The binder, an antibody Fv, covers a surface of strands and loops on a transcription antitermination factor from Enterococcus, where acidic residues and lysines lie among aromatic and aliphatic side chains. All structures here are predicted, and every binding outcome is computed from them rather than measured.

Target sequence: MLEDLVIGKKYEVKTKDFQRPFVGEIKEIFEDYVLVEVEHCELIDQEKFKDKAIVKAQQYDIKGPVDEKYFFS

Starting design: VH: QVQLVQSGAELKKPGSSVKVSCKASGYTFTKYALNWVKQAPGQGLEWIGRIAPRSGRTHYNQDFKDKATLTVDKSTNTAYMELSSLRSEDTAVYYCARDRNMNFADWGQGTLVTVSS VL: DIQMTQSPSTLSASVGDRVTITCKASENIFDELSWYQQKPGKAPKLLIYGASSLETGVPSRFSGSGSGTDFTLTISSLQPDDFATYYCGQYDDFTLTFGQGTKVEVK

This is the structural model for those sequences.
Amino acid sequence: MLEDLVIGKKYEVKTKDFQRPFVGEIKEIFEDYVLVEVEHCELIDQEKFKDKAIVKAQQYDIKGPVDEKYFFS
Amino acid sequence: QVQLVQSGAELKKPGSSVKVSCKASGYTFTKYALNWVKQAPGQGLEWIGRIAPRSGRTHYNQDFKDKATLTVDKSTNTAYMELSSLRSEDTAVYYCARDRNMNFADWGQGTLVTVSS
Amino acid sequence: DIQMTQSPSTLSASVGDRVTITCKASENIFDELSWYQQKPGKAPKLLIYGASSLETGVPSRFSGSGSGTDFTLTISSLQPDDFATYYCGQYDDFTLTFGQGTKVEVK
């Protein structure tokens, strides 16, 4: 559920615009979508999406939370 | 019923500013973004920006980032757009619209701002 | 920025005509396109979202098609209430852009 997400927390995210899953931080939660800041994405996606890009995501795009120590910037 | 009721028409002189209001009812104000759209006379639609009512976070069209300032008052379920340093090209009807997955299904009635010497 | 180009800019038609309006995106927007109708002195009205999904209360003579960069709004049999200006809008990113509009007027 979108309302179960936490602003400021990091998640594994896969949207249709990305080739691979990425790590994103929730910045805004609306009833029917969220805004996610890209914290880290794979090289194949980095040409189009730089770190700190803001992208739209749906609930089904959020795959699960990530541990901050697992995430390297 | 979702309603967005905007403030009335404004006649302004160049160099002044104007603050347009948009009072929301019929839904939970903080759960949806509000957007603002400009329509100059005889012209198409131009997106100005979006505000998230819960946080106050804004995102602006680059063309308006030095012209428009979006704010909200959560206690009154009202969004505001302030236009600064008014010029004749700012003459337009301005709409607020409720964002439903970035689709604008609910619109205010529009506010005509006329900038004239 | 994603740019949206509509054609034609103006279209003259009669009641009963099949009307087709096109919208082209400068890059792939998948199906994240909406169609709006606007009558003089009124706010725009959402007709179609997700390229082909009909908004509640919109007559079934309206349909949308397309994906990627090329999109079409079709009115299967134009009615008097359908003389208006039509806009497409993309929402694939957090920055929204509209086409310049297509005015459908009485022939």

Binder residues are labelled HC (heavy chain) or LC (light chain) and numbered sequentially along each chain; unlabelled residues are the target's. At the start, the heavy chain lies along Lys27 to Tyr33, while the light chain meets Lys16, Ile54 and Lys56. Each mutant is compared with the baseline, the best design so far.

With HC Asp99→Glu, HC Asn101→Leu and LC Asp31→Leu, predicted affinity decreases. The glutamate keeps the hydrogen bond to Tyr33 and adds a salt bridge to Lys56. However, HC Leu101 trades a hydrogen bond to Gln58 for packing, and LC Leu31 gives up the Lys16 salt bridge. These polar losses may outweigh the gain.

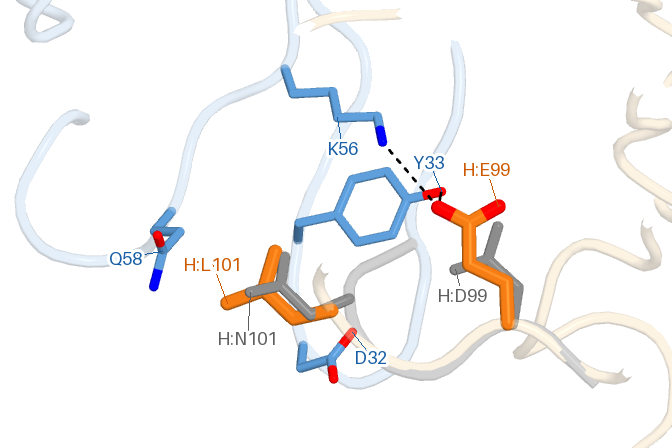
HC Asn101→Leu and HC Asp99→Glu near Asp32, Tyr33, Lys56 and Gln58, with old side chains gray, new ones orange and target residues blue. In every panel, a dashed line is a polar contact in that particular model; the description keeps to bonds found in a majority of the models.

Combining HC Ser55→Val, LC Phe30→Thr and LC Glu32→Asp makes predicted binding much weaker. Valine has no hydroxyl to bond with Glu28, and threonine only grazes Lys16, where phenylalanine packed. The aspartate preserves the charge but loses the salt bridges to Lys16 and Lys56, suggesting that reach matters.

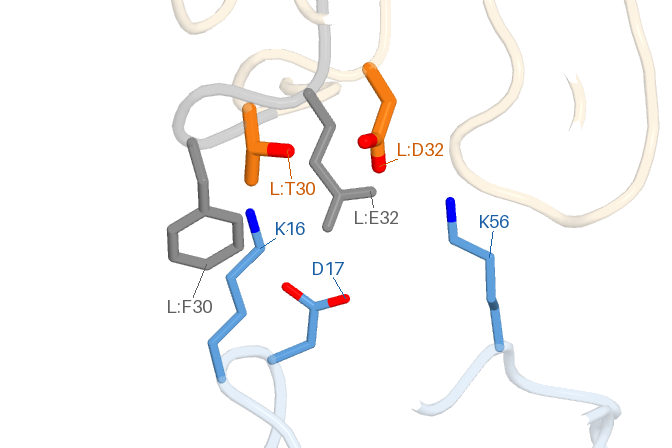
LC Glu32→Asp and LC Phe30→Thr with Lys16, Asp17 and Lys56.

The modelled interface deteriorates with LC Phe30→Gly, LC Tyr91→Phe and LC Asp92→Glu. Glycine removes the packing on Lys16, LC Phe91 loses a faint contact with Lys56, and LC Glu92 still places a negative charge near Asp17. A new hydrogen bond from HC Arg54 to the Ile29 backbone apparently does not compensate.

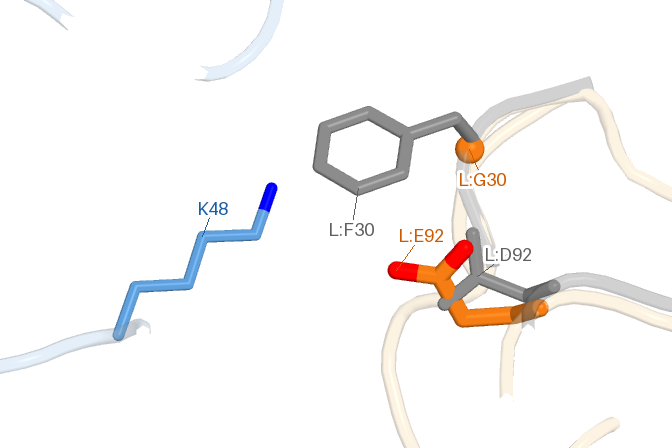
LC Asp92→Glu and LC Phe30→Gly with Lys48, the old binder laid onto the new pose.

HC Lys31→His, HC Ser55→Leu and LC Glu32→Trp sharply decrease predicted affinity. The complex cannot be modelled reliably, so the new contacts are unknown. The replaced side chains all had charged partners: Glu31 for the lysine, Glu28 for the serine, and Lys16 and Lys56 for the glutamate.

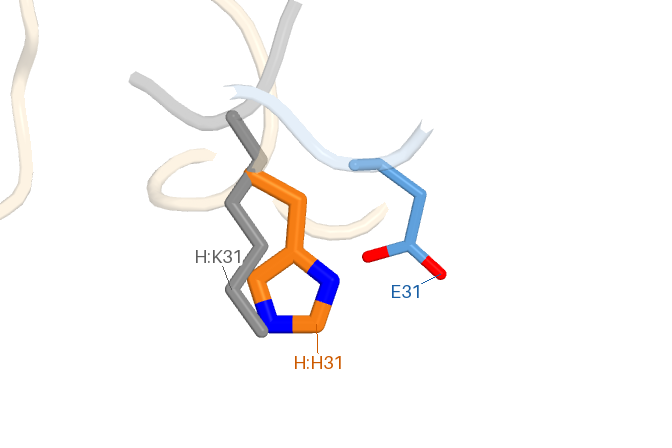
HC Lys31→His beside Glu31.

Predicted binding is weaker for HC Ala33→Leu with LC Tyr91→Phe. Leucine packs on the target's Phe30 just as alanine does, gaining no new partner. LC Phe91 again loses touch with Lys56, and LC Asp93 comes near the like-charged Asp17. Crowding or repulsion could contribute, but the contacts do not settle the cause.

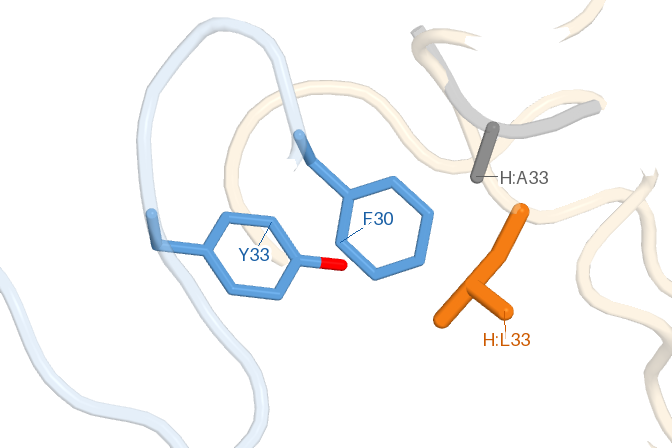
HC Ala33→Leu with the target's Phe30 and Tyr33.

For HC Arg57→Pro, LC Phe30→Ala and LC Phe94→Tyr, predicted affinity decreases. The tyrosine extends its packing from Ile54 to Leu35, but proline forfeits the Glu28 salt bridge and the packing on Lys27. Alanine hardly reaches Lys16, which also loses its salt bridge with LC Asp31.

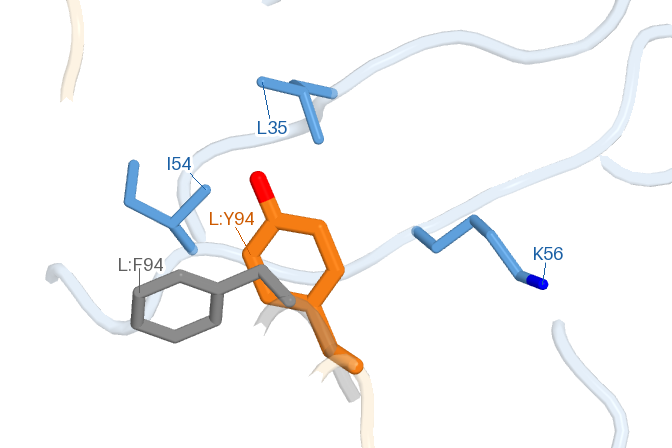
LC Phe94→Tyr with Leu35, Ile54 and Lys56.

The modelled interface deteriorates greatly under HC Ser55→Arg, HC Asn101→Ser and LC Tyr91→Phe. Although arginine could pair with Glu28, it packs on Ile7 instead, and the serine's hydrogen bond is lost. HC Ser101 bonds to Asp32 rather than Gln58, while LC Phe91 makes no lasting contact.

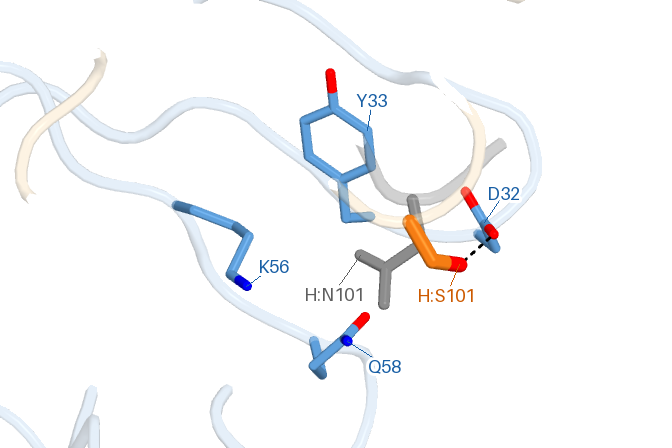
HC Asn101→Ser among Asp32, Tyr33, Lys56 and Gln58.

Pairing HC Ala33→Phe with LC Glu32→Trp leaves predicted binding far weaker, and no dependable binding mode emerges. A ring may not fit where alanine meets the target's Phe30, and tryptophan cannot replace the salt bridges to Lys16 and Lys56. Either could be responsible.

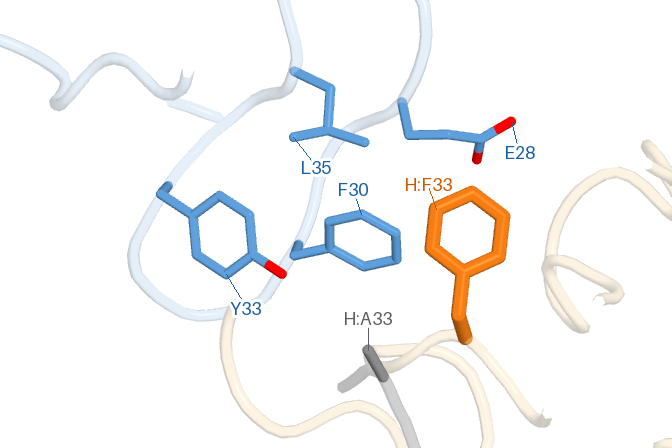
HC Ala33→Phe with the target's Glu28, Phe30, Tyr33 and Leu35.

With HC Lys31→Glu, HC Arg54→Leu and HC Arg57→Lys, predicted affinity decreases steeply. HC Glu31 keeps the backbone hydrogen bond to the target's Glu31, but like charges now replace the salt bridge. Leucine leaves Ile7, and lysine fails to reproduce arginine's salt bridge with Glu28. Across the interface, LC Phe30 and LC Glu32 release Lys16. Removing positive charge probably suits this acidic stretch poorly.

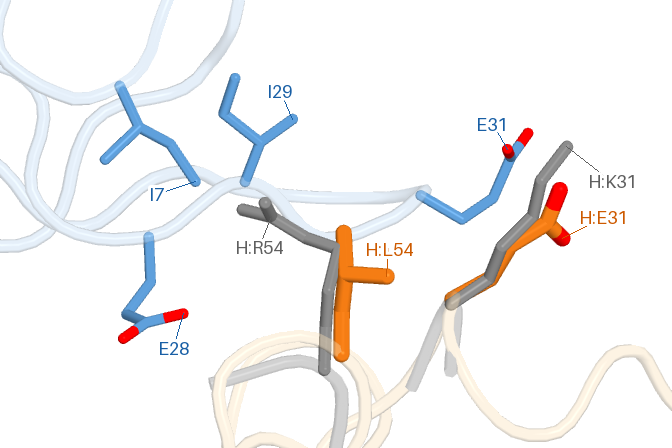
HC Lys31→Glu and HC Arg54→Leu with the target's Ile7, Glu28, Ile29 and Glu31.

HC Arg54→Trp, HC Asp99→Leu and LC Phe30→Trp make predicted binding much weaker, with the binder's placement uncertain. Large rings replace side chains that rested on Ile7 and Lys16, and leucine cannot accept Tyr33's hydrogen bond. Both bulk and lost polarity are plausible causes.

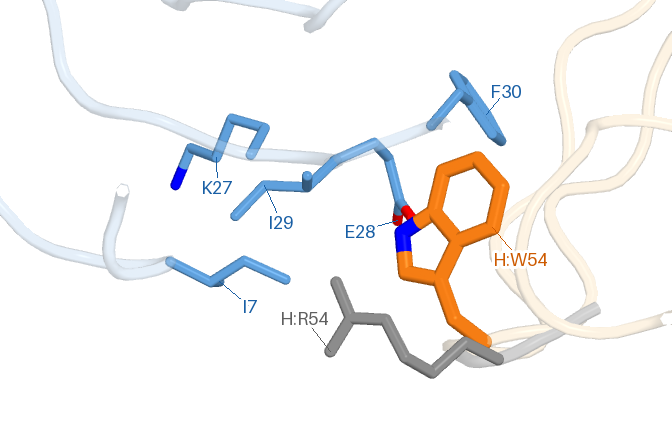
HC Arg54→Trp with Ile7 and Lys27 to Phe30, the mutant laid onto the earlier design's pose.

A mutant carrying HC Lys31→Phe, HC Ala33→Met and HC Asp99→Asn shows a large decrease in predicted affinity and yields no trustworthy complex. It removes the charge that paired with Glu31, adds bulk beside the target's Phe30 and neutralizes Tyr33's partner, disturbing neighbouring contacts all at once.

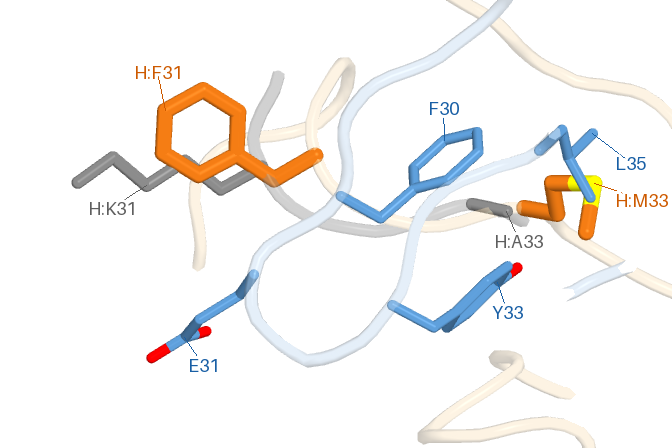
HC Ala33→Met and HC Lys31→Phe with the target's Phe30, Glu31, Tyr33 and Leu35.

The modelled interface deteriorates severely with HC Ala33→Glu, HC Arg57→Lys and HC Arg100→Pro. The geometry is too uncertain to read, but the mutations put a charge where alanine met the target's Phe30 and remove the arginine that paired with Glu28. Proline, replacing a residue that only brushed Asp32, may also constrain CDR-H3.

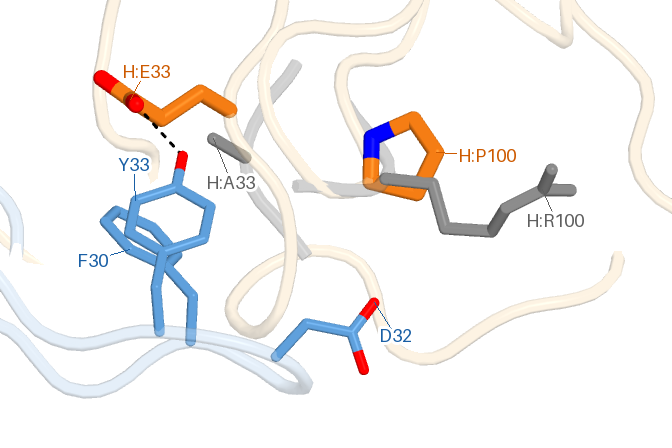
HC Ala33→Glu and HC Arg100→Pro with the target's Phe30, Asp32 and Tyr33.

For HC Asn101→Asp, LC Phe30→Met and LC Tyr91→Asp, predicted binding is weaker. HC Asp101 keeps the bond to Gln58 and gains a salt bridge to Lys56, but loses the backbone hydrogen bond with Asp32. Methionine still packs on Lys16, while LC Asp91 has no stable target partner. An extra charge pair with Lys56 again appears insufficient.

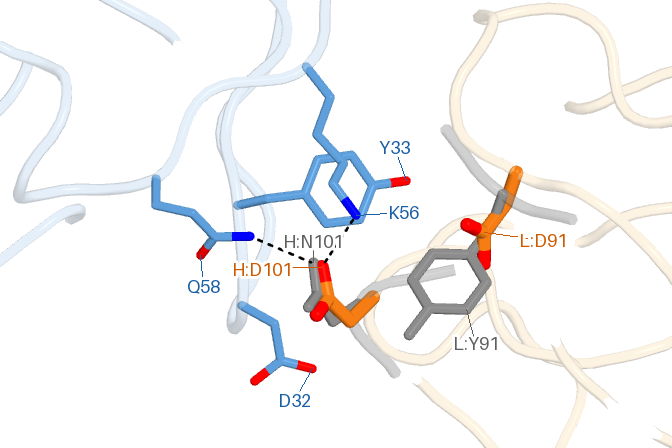
HC Asn101→Asp and LC Tyr91→Asp with Asp32, Tyr33, Lys56 and Gln58.

Predicted affinity decreases markedly with HC Lys31→Asn, HC Asp99→Ile and LC Phe30→Tyr, and the binding mode is unresolved. The ring that packed on Lys16 gains only a hydroxyl, so the likelier causes are the side chains that can no longer form a salt bridge with Glu31 or a hydrogen bond with Tyr33.

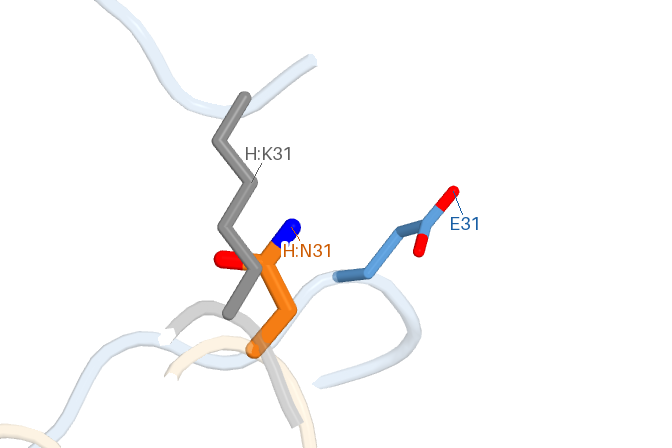
HC Lys31→Asn beside Glu31.

With HC Met102→Thr, LC Tyr91→Phe and LC Phe94→Leu, predicted affinity increases. Threonine retains methionine's packing on Tyr33 and Lys56 and adds a hydrogen bond to the lysine. Leucine spreads from Ile54 onto Leu35 and Lys56, perhaps because its branched shape fits these aliphatic surfaces. LC Phe91 makes no persistent contact and also appears in poorer mutants, so the other mutations are the likelier contributors, though none is isolated. All three enter the baseline.

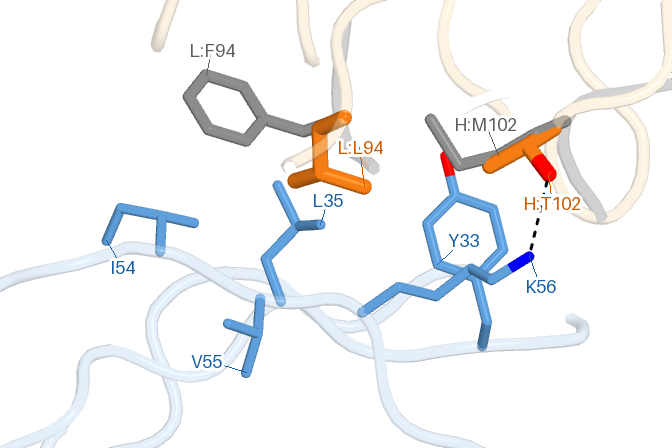
LC Phe94→Leu and HC Met102→Thr with Tyr33, Leu35, Ile54, Val55 and Lys56.

Adding LC Asp93→Asn and LC Leu96→Tyr makes predicted binding stronger. Where aspartate skimmed Ile54, asparagine hydrogen-bonds to its backbone, probably helped by an amide that can donate as well as accept. The tyrosine, like the leucine, has no steady contact, so any effect is presumably indirect. Elsewhere, new hydrogen bonds link HC Arg50 to Tyr33, HC Arg57 to the Lys27 backbone, and the HC Asn101 backbone to Lys56, while LC Phe30 and LC Glu32 leave Lys16. Both mutations join the baseline.

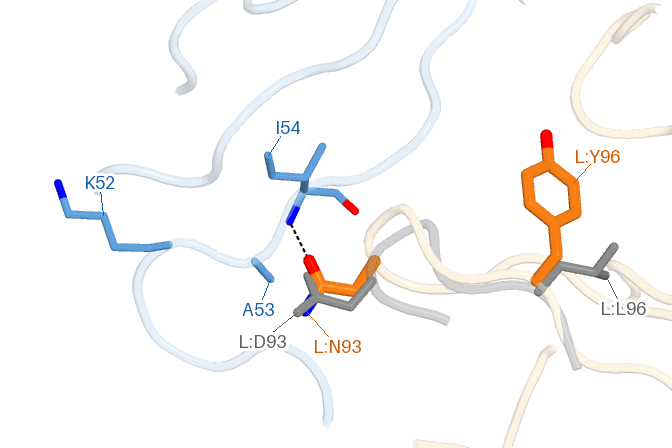
LC Asp93→Asn and LC Leu96→Tyr with Lys52, Ala53 and Ile54, the old binder laid onto the new pose.

Under HC Tyr32→His and HC Asp99→Trp, the modelled interface deteriorates sharply. Histidine adds a hydrogen bond to Glu31, but tryptophan only packs on Tyr33, without aspartate's hydrogen bond. HC Lys31 loses its salt bridge, and HC Arg50 and HC Arg57 lose their recently gained bonds. The light chain regains contacts with Lys16, yet the bulky ring may be unsettling the heavy chain's polar network.

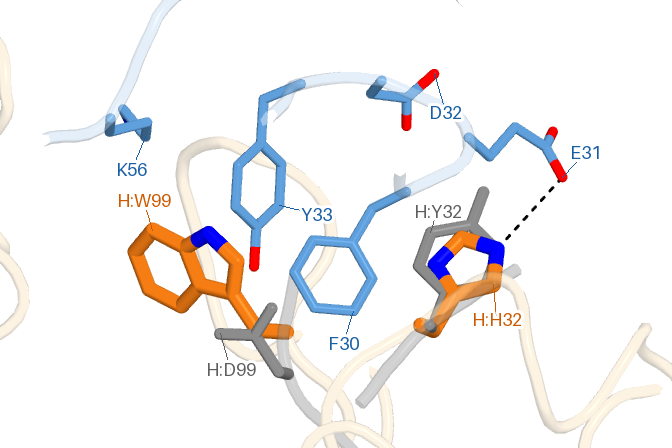
HC Tyr32→His and HC Asp99→Trp with the target's Phe30 to Tyr33 and Lys56.

The best design therefore carries HC Met102→Thr and LC Tyr91→Phe, Asp93→Asn, Phe94→Leu and Leu96→Tyr. Its predicted binding is far stronger than the starting design's, and its interface is modelled confidently. In this complex LC Phe91 packs on Leu35, LC Phe30 rests on Asp17, Lys48 and Phe49, and LC Glu27 forms a salt bridge with Lys48.

Final design: VH: QVQLVQSGAELKKPGSSVKVSCKASGYTFTKYALNWVKQAPGQGLEWIGRIAPRSGRTHYNQDFKDKATLTVDKSTNTAYMELSSLRSEDTAVYYCARDRNTNFADWGQGTLVTVSS VL: DIQMTQSPSTLSASVGDRVTITCKASENIFDELSWYQQKPGKAPKLLIYGASSLETGVPSRFSGSGSGTDFTLTISSLQPDDFATYYCGQFDNLTYTFGQGTKVEVK

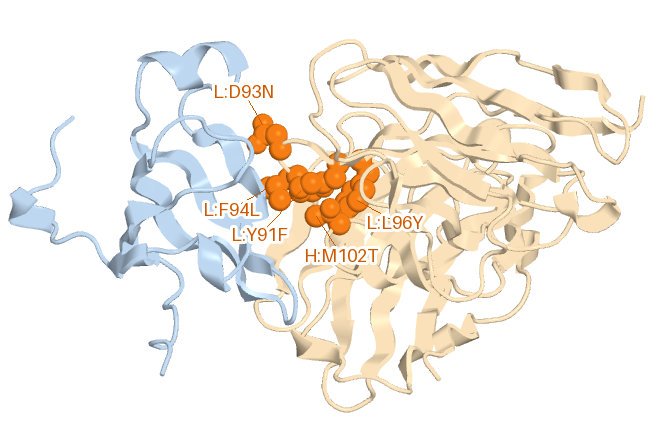
The whole final complex, with the target pale blue, the binder pale orange and side chains that differ from the start as orange spheres.

Because mutations come in groups, each positional preference is an inference. On the heavy chain, the predictions favor Lys31 opposite the target's Glu31, Ser55 and Arg57 at Glu28, and a small Ala33 against the target's Phe30. They favor compact polar residues in CDR-H3: HC Asp99 for Tyr33, HC Asn101 for Asp32, Lys56 and Gln58, and HC Thr102 for Tyr33 and Lys56. On the light chain, they favor LC Asp31 at Lys16, the longer LC Glu32 at Lys56, phenylalanine at LC 30 and 91, LC Leu94 on Leu35 and Ile54, and the neutral LC Asn93 at the Ile54 backbone. They disfavor enlarging HC 33 or 55, removing the positive charge at HC 31, shortening LC 32, and trading established hydrogen bonds or salt bridges for hydrophobic bulk.